Fitting a minibinder to Endonuclease III

How can a small protein grip a mostly polar surface that water already solvates well? This site on Endonuclease III, a DNA repair enzyme from Lactobacillales, mixes exposed loop backbone with polar, basic and a few hydrophobic side chains. A binder has to make up for the water it displaces.

Target sequence: MQEGGLAVTKLPLKTKAETIAILDELDKLYPNPKTMLDYQTPFQLVIAVLMSAQTTDVAVNKVTPNLFAKYPDPDHMAEAELEDLESYIKTIGLYHNKAKNMKKTAIMIRDEFNGQVPKTREELIQLPGVGRKTANVVLSEAFGIPTIAVDTHVERVTKRMGIVDPDASVRQTEETLMAKIPQDRWRDAHHQFIYFGREYCTARNPKCVSDPRITFCECRKLK

Starting binder, 64 residues: MDELLEHLHEMKFFENFIDFLERNPDFRRFYRRELRRRGGKLTDEEINDILEQFLEENDLFSRL

Modelled complex:
């Protein structure tokens, strides 16, 4: 922030203590959060997360039983005809791109990672369609490695809550959250920010302005 | 465009993504052109194809 000498200052961001208080309120709304995606293996989780882009876990879970019955692992999915993969997931949006990435991911896991989903962020982001947020979700959910994934929901919610500078990059958002949130709460906070972003802190017509239980969000001040 | 937005809601796209598309003048021009080219009526599959084509041509899949 340029300082013209005096009156122009950044709005104060939430302190670590204030951030923890917000997380305590989110614990009340979402006690014991977890991914809602159904999976049996780390491979199936990666595929399910790829399909979940811009859609609901419910929509993904409707297609995964039949999909994973036919293509349960990298070997099977790598050999799939692209049109057949698409046929299993047609009810979800962006299914051409998703099927393409699913097959390429299966091929890469089979051929470059010995059939095993890799366990580091650096390796996971090599998979087609897997960015930093998806890699963090896989590390956390399938392998129990503490991460805090930043997607568009997390970014919007944490900036509106005043935890993160509204001008922060995705990387700066991640770093700020890691600094202000105790590591043992990262997994739960990740899910809670996403749930809150989906249910209350939506891009249009956020519901938090009309719900008296939601007292910790800056949305009422941002208009 | 209202028909497109309603379809996107029915497909359970997140409101943020729908808002992004609605407010994007390049997408609005692209969609209108594709609608005319395809005879003024679109199936659900064609709507998805148009959407994916726009995202691919503008390198926007990375933002998802």
């Amino acid at each position: 922030m340029q300082e013209g000498g005096l009156a122009v200052t950044k709005l104060p961001l939430k302190t670590k203590a204030e951030t923890i208080a917000i997380l305590d309120e989110l614990d009340k709304l979402y006690p014991n959060p977890k991914t809602m995606l159904d999976y049996q293996t780390p491979f199936q989780l990666v595929i399910a997360v790829l399909m979940s882009a811009q859609t609901t876990d419910v929509a993904v879970n409707k297609v995964t039983p039949n999909l994973f019955a036919k293509y349960p692992d990298p070997d099977h999915m790598a050999e799939a005809e692209l049109e057949d993969l698409e046929s299993y997931i047609k009810t979800i949006g962006l299914y051409h791109n998703k099927a393409k990435n699913m097959k390429k991911t299966a091929i890469m896991i089979r051929d470059e990672f010995n059939g095993q989903v890799p366990k580091t962020r650096e390796e996971l982001i090599q998979l087609p369609g897997v960015g930093r947020k998806t890699a963090n979700v896989v590390l956390s959910e399938a392998f129990g490695i503490p991460t805090i994934a930043v997607d568009t929901h997390v970014e919007r919610v944490t900036k509106r809550m005043g935890i993160v500078d509204p001008d922060a990059s995705v990387r700066q958002t991640e770093e700020t959250l890691m600094a202000k949130i105790p590591q043992d709460r990262w997994r739960d906070a990740h899910h809670q920010f996403i749930y809150f972003g989906r249910e209350y802190c939506t891009a249009r017509n956020p519901k938090c302005v009309s719900d008296p239980r939601i007292t910790f969000c800056e949305c009422r001040k941002l208009k | 465009m209202d028909e497109l937005l309603e379809h996107l809601h029915e497909m359970k796209f997140f409101e943020n993504f729908i808002d992004f598309l609605e407010r994007n003048p390049d997408f609005r021009r692209f969609y209108r052109r594709e609608l005319r080219r395809r005879g003024g009526k679109l199936t659900d599959e064609e709507i998805n194809d148009i959407l994916e084509q726009f995202l691919e041509e503008n390198d926007l899949f990375s933002r998802l």

All structures and outcomes here are computed, so statements about binding describe the predicted quality of an interface and rest on no experiment. Each design is made from, and compared with, the best so far, called the working design.

1. Problem: What does Phe61Tyr do in the binder's C-terminal loop? Solution: It is predicted to be harmless, but brings no gain and is not kept. Phe61 rests against target Leu94 and Asn97, while tyrosine touches only Asn97. The position seems to tolerate a hydroxyl on its ring.

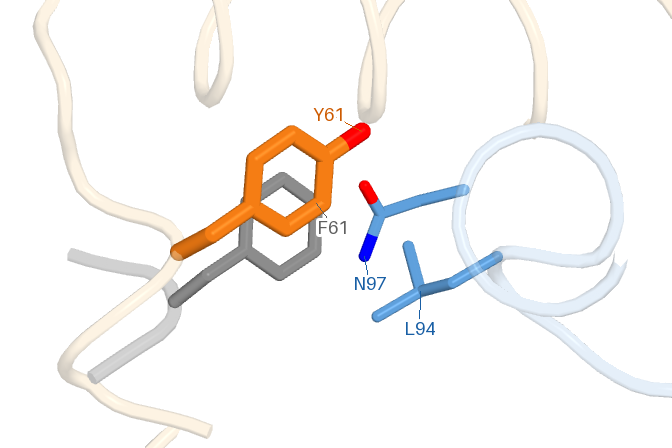
Phe61Tyr with target Leu94 and Asn97, showing the old side chain in gray, the new one in orange and target residues in blue. These views use one predicted model apiece and draw its polar contacts as dashes; the text follows the consensus of the predictions, so the two can differ.

2. Problem: How do Leu51Ala in helix 4 and Phe61Ser and Leu64His in the terminal loop fare together? Solution: Predicted binding is much weaker. Leu51 and Phe61 originally cover target Leu94, and Leu64 lies against target Gln54. The variant cannot be placed reliably, perhaps because it gives up so much hydrophobic surface.

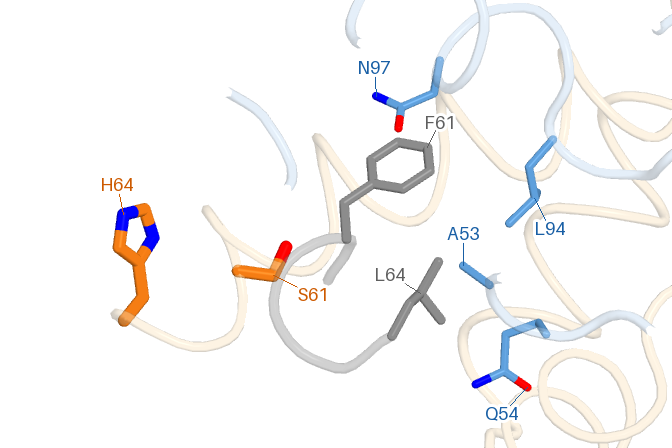
Leu64His and Phe61Ser, overlaid on the earlier pose, with target Ala53, Gln54, Leu94 and Asn97.

3. Problem: What follows from Asp49Glu, which lengthens an acidic side chain in helix 4? Solution: The design is predicted to bind more weakly. Asp49 hydrogen-bonds to target His96, whereas the glutamate variant has no dependable pose. Since the charge is unchanged, the reach and geometry of aspartate probably matter.

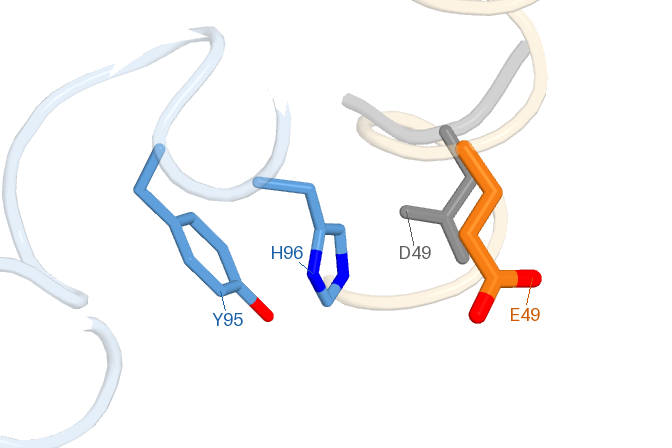
Asp49Glu beside target Tyr95 and His96.

4. Problem: What is the effect of Glu15Asn in helix 2 with Asn48Asp and Leu55Phe in helix 4? Solution: The set is predicted to be very harmful. Beforehand, Glu15 touches target Arg204, Leu55 touches target Leu94, and Asn48 hydrogen-bonds to that leucine's backbone. The new contacts are uncertain. Aspartate lacks asparagine's hydrogen-bond donor, which is one possible cause among the three changes.

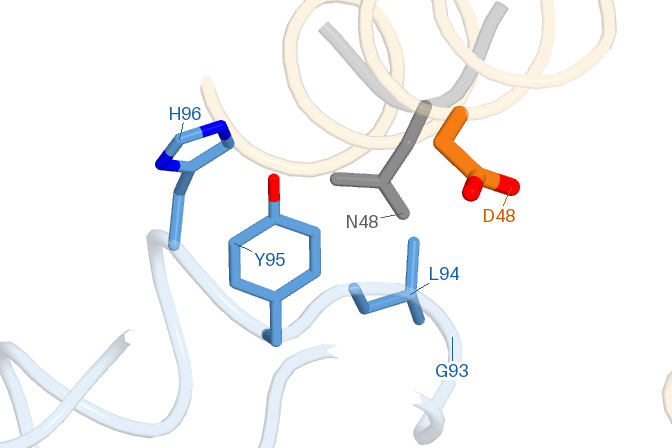
Asn48Asp with target Gly93, Leu94, Tyr95 and His96.

5. Problem: How does the binder respond to Phe14His, in the loop after helix 1, plus Glu52Thr in helix 4? Solution: Predicted binding is weaker. Phe14 lies across target Gln54, Thr55, Thr56 and His153, while Glu52 hydrogen-bonds to the backbone of target Tyr95, His96 and Asn97. No clear arrangement emerges for the variant. Threonine may be too short to make those bonds, though neither mutation is tested alone.

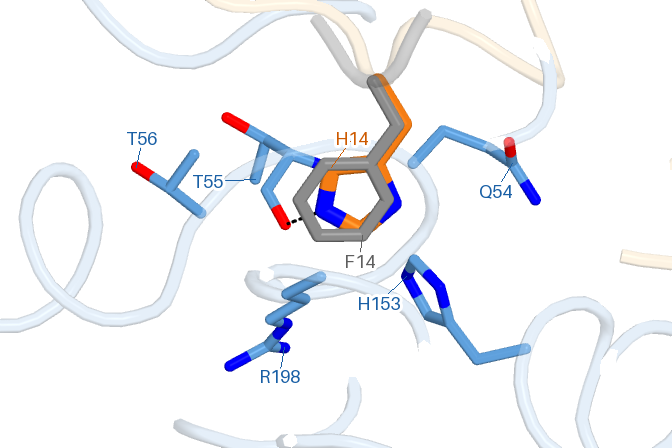
Phe14His among target Gln54, Thr55, Thr56, His153 and Arg198.

6. Problem: What does Phe13Tyr do in that same loop? Solution: Predicted binding is stronger, and this becomes the working design. The ring stays against target Gly93 and Leu94, leaves Gln54, and gains a hydrogen bond to the Leu94 backbone. That bond plausibly outweighs the lost packing, which includes binder Leu51 easing away from target Leu94.

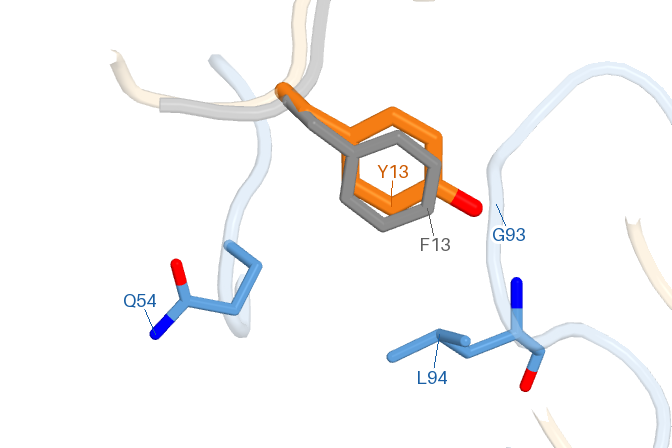
Phe13Tyr with target Gln54, Gly93 and Leu94.

7. Problem: What happens with Asp19Trp in helix 2, Glu45Phe in helix 4 and Phe61Glu? Solution: This design is predicted to bind far more weakly. In the working design, Asp19 grazes target Arg204, Glu45 forms a salt bridge with target Lys90, and Phe61 meets target Asn97. The variant's placement is unresolved, but removing the salt bridge and replacing a packing ring with a charge could both contribute.

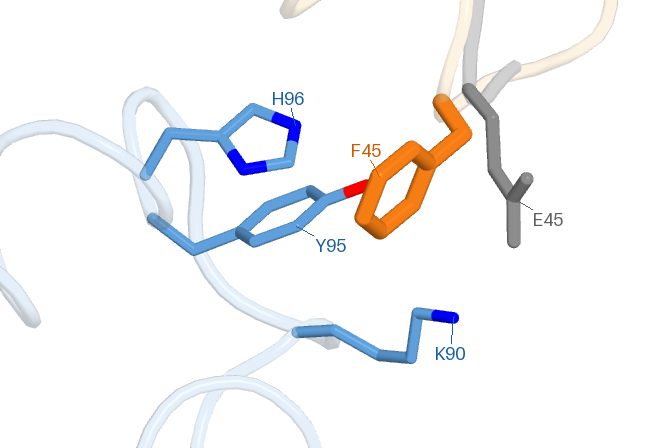
Glu45Phe, overlaid on the earlier pose, with target Lys90, Tyr95 and His96.

8. Problem: Where does Tyr13Phe lead when paired with Arg32Glu in helix 3? Solution: The pair is predicted to be harmful. Phe13 regains contact with target Gln54 but loses the bond to the Leu94 backbone, and binder Met11 leaves target Ile92. These losses may explain the result in this setting. Position 32 makes no lasting target contact either way, although its charge reversal could act indirectly.

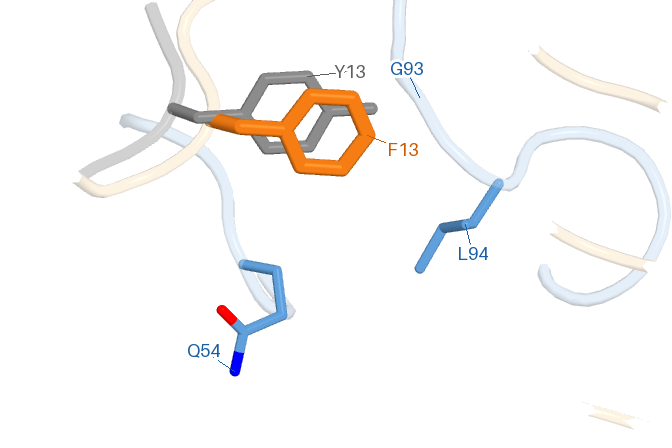
Tyr13Phe with target Gln54, Gly93 and Leu94.

9. Problem: How does Asp49Phe, which swaps an acid for an aromatic ring, affect the design? Solution: Predicted binding is far weaker. Phenylalanine cannot reproduce aspartate's hydrogen bond to target His96, and the model finds no trustworthy pose. Together with design 3, this suggests a need for a short hydrogen-bond acceptor here.

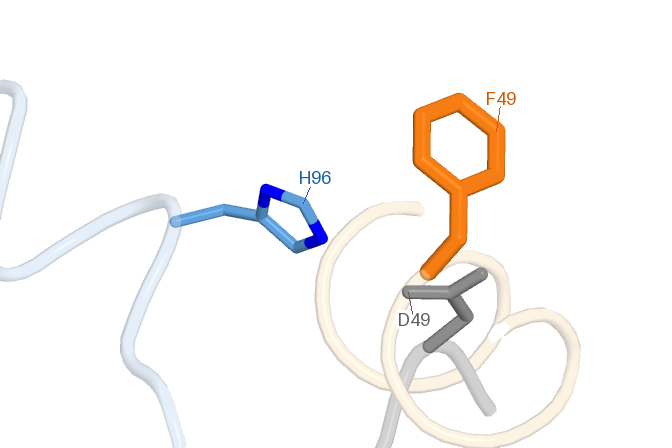
Asp49Phe beside target His96.

10. Problem: What comes of combining Asp19Lys and Arg23Trp in helix 2 with Asp49Ser? Solution: Together they are predicted to be very harmful. Arg23 has no regular target partner to lose, and the variant's contacts cannot be assigned. Serine may fail to hold target His96 as aspartate does, while Lys19 would put a positive charge near target Arg204.

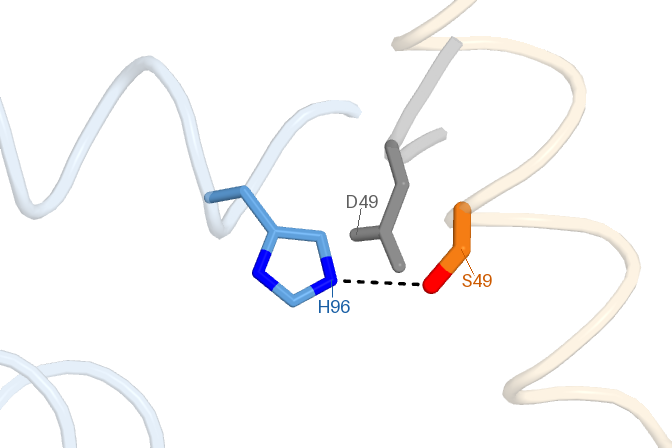
Asp49Ser beside target His96.

11. Problem: How do the loop mutations Tyr13Phe, Phe14Ser and Leu64Val perform together? Solution: The result is predicted to bind more tightly and becomes the working design. Phe13 still covers target Gly93 and Leu94, without tyrosine's hydrogen bond. Ser14 gives up target Thr56 and Arg198 but keeps Thr55 and a backbone-to-backbone bond with Gln54. The backbones of binder Val64 and Lys12 gain bonds to target Gln54 and Thr55, respectively, while binder Met11 leaves target Ile92. The new bonds may offset the losses, but no single mutation can take the credit.

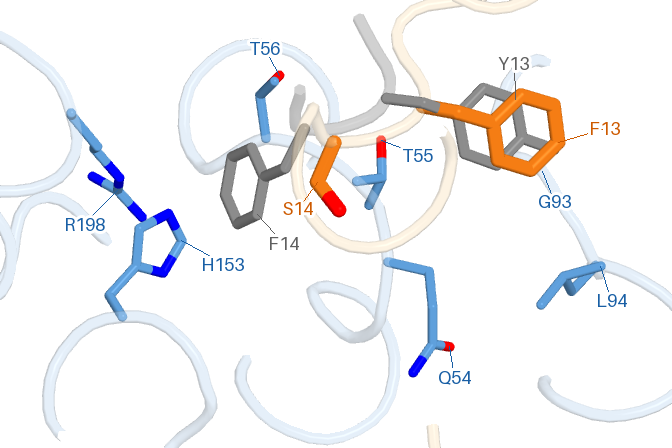
Phe14Ser and Tyr13Phe with target Gln54, Thr55, Thr56, Gly93, Leu94, His153 and Arg198.

12. Problem: What do Asn16Glu and Asp19Ala in helix 2 do alongside Glu52Gln? Solution: They make predicted binding much weaker. In the working design, Asn16 hydrogen-bonds to target Thr152, Asp19 forms a salt bridge with target Arg204, and Glu52 holds the target backbone from Tyr95 to Asn97. The variant has no well-defined pose. Alanine cannot form the bridge, and neutral glutamine probably suits a run of backbone NH groups less well than a carboxylate.

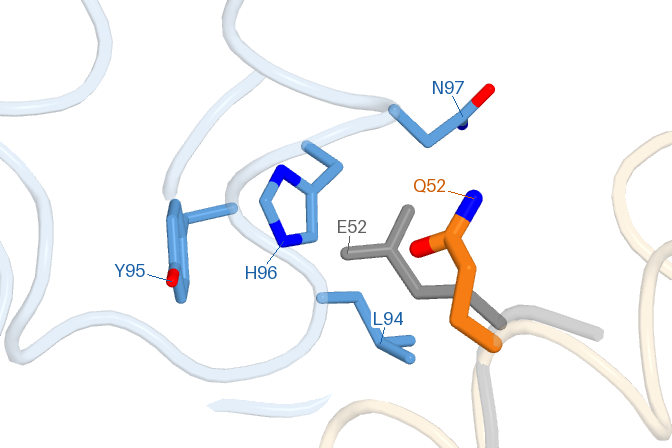
Glu52Gln with target Leu94, Tyr95, His96 and Asn97.

13. Problem: What results from Phe17Leu in helix 2, together with Leu51Ile and Phe61Asp? Solution: The design is predicted to bind much more weakly. Leu17 still meets target Gln54 and Ile51 still only brushes target Leu94, but Asp61 loses the contact with target Asn97. New hydrogen bonds from binder Ser14 to target Gln54 and from binder Glu15 to the target Ala203 backbone do not compensate. Losing one or both aromatic rings is a plausible cause.

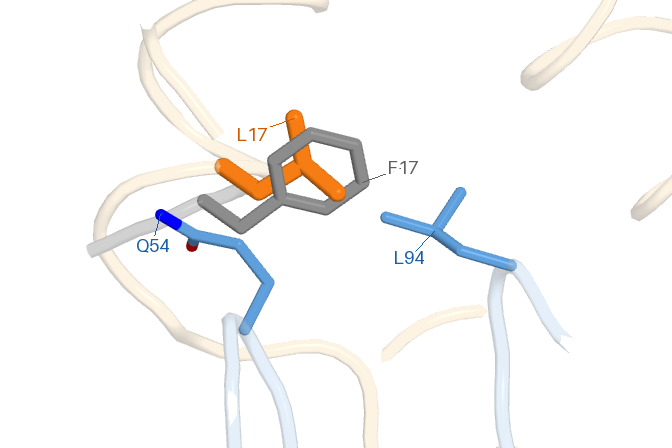
Phe17Leu with target Gln54 and Leu94.

14. Problem: What does Phe17Gln do on its own? Solution: It is predicted to be very harmful. Phe17 lies against target Gln54, and with glutamine in its place the binder cannot be positioned with confidence. A broad, flat ring seems to suit this spot even though its partner is polar, and it may also support the binder's fold.

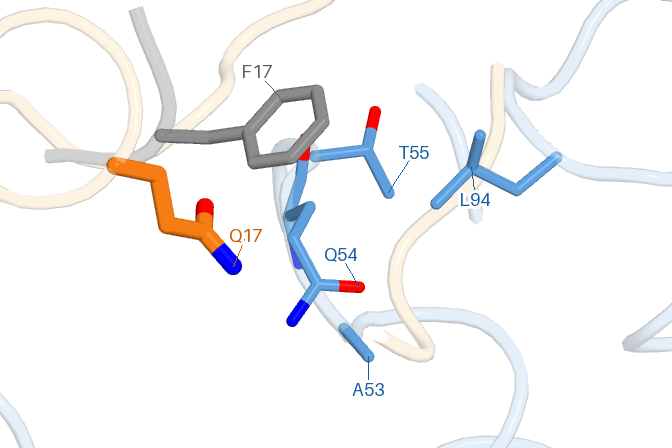
Phe17Gln, overlaid on the earlier pose, with target Ala53, Gln54, Thr55 and Leu94.

15. Problem: How do Glu15His and Phe17Thr fare as a pair? Solution: Predicted binding is far weaker. Glu15 only skims target Ala203 and Arg204, whereas Phe17 presses on target Gln54. The new contacts are unknown. Design 14 makes loss of the ring the likelier cause, without excluding a role for His15.

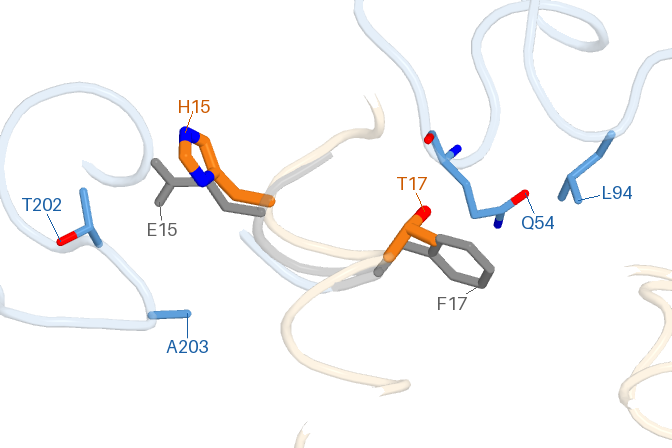
Phe17Thr and Glu15His, overlaid on the earlier pose, with target Gln54, Leu94, Thr202 and Ala203.

16. Problem: What is the effect of Leu51Val with Arg63Leu in the terminal loop? Solution: The pair is predicted to be helpful and joins the working design. Position 51 remains at the fringe of target Leu94, and position 63 has no consistent target contact before or after, so their own contacts do not explain the gain. Elsewhere, binder Met11 settles against target Gly93 and Tyr95 and forms a backbone-to-backbone bond with Gly93, which suggests an indirect improvement in fit.

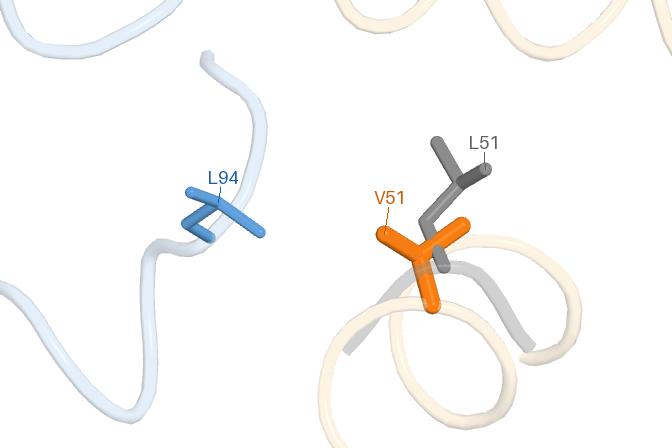
Leu51Val beside target Leu94.

17. Problem: What happens when helix 4 carries Glu52Asp and Leu55Glu? Solution: Predicted binding becomes much weaker. Both original residues lie against target Leu94, and Glu52 also bonds to the backbone just beyond it. The variant has no reliable placement. Aspartate may fall short of that backbone, while Glu55 would set a charge against a hydrophobic side chain.

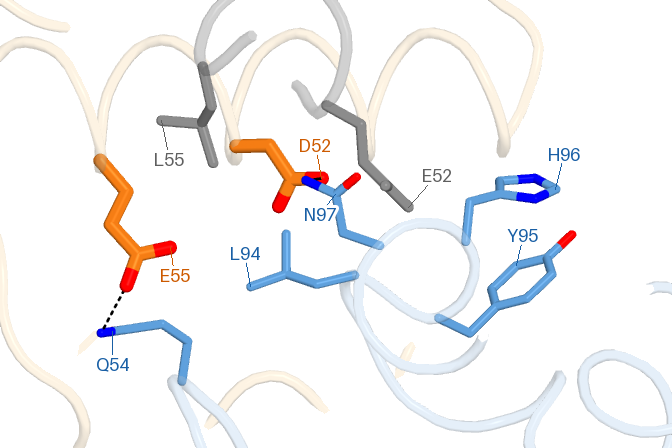
Glu52Asp and Leu55Glu with target Gln54, Leu94, Tyr95, His96 and Asn97.

Design 16 is the best overall, with a confidently modelled interface and much stronger predicted binding than the starting binder. It carries Phe14Ser, Leu51Val, Arg63Leu and Leu64Val, and position 13 is back to phenylalanine.

Final sequence: MDELLEHLHEMKFSENFIDFLERNPDFRRFYRRELRRRGGKLTDEEINDIVEQFLEENDLFSLV

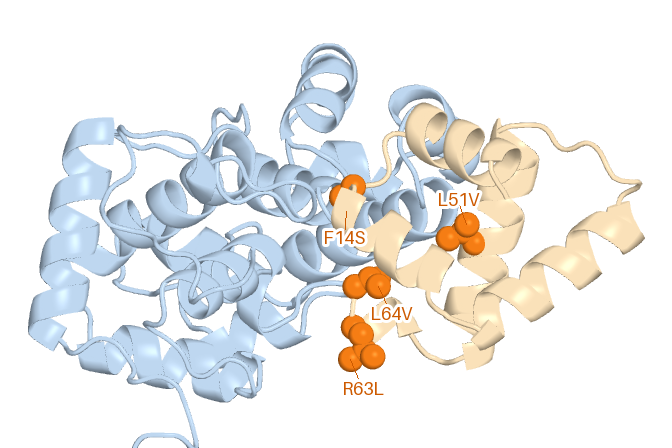
The whole final complex, with the target in pale blue, the binder in pale orange and side chains that differ from the start as orange spheres.

What does this target want from a binder? The predictions favor hydrophobic cover around target Leu94, supplied by binder Phe13, Leu55 and Phe61, and a ring at binder position 17 against target Gln54. Tyrosine is also acceptable at 61, and is predicted to help at 13 in the starting sequence.

Beside this packing, they favor polar groups of the appropriate length: Asp49 for target His96, Glu52 for the target backbone from Tyr95 to Asn97, and Asn48 for the backbone of target Leu94. Binder residues 11, 12 and 14 add main-chain hydrogen bonds, with a small serine sufficient at 14. In helix 2, Asn16 bonds to target Thr152 and Arg156, while Asp19 and Glu22 pair with target Arg204.

The clearest changes to avoid are replacing Asp49 or making Phe17 polar, since single mutations there weaken predicted binding. Evidence from combined mutations also argues, less directly, against shortening or neutralizing Glu52, putting acids at 55 or 61, and removing acids that face the target's basic residues.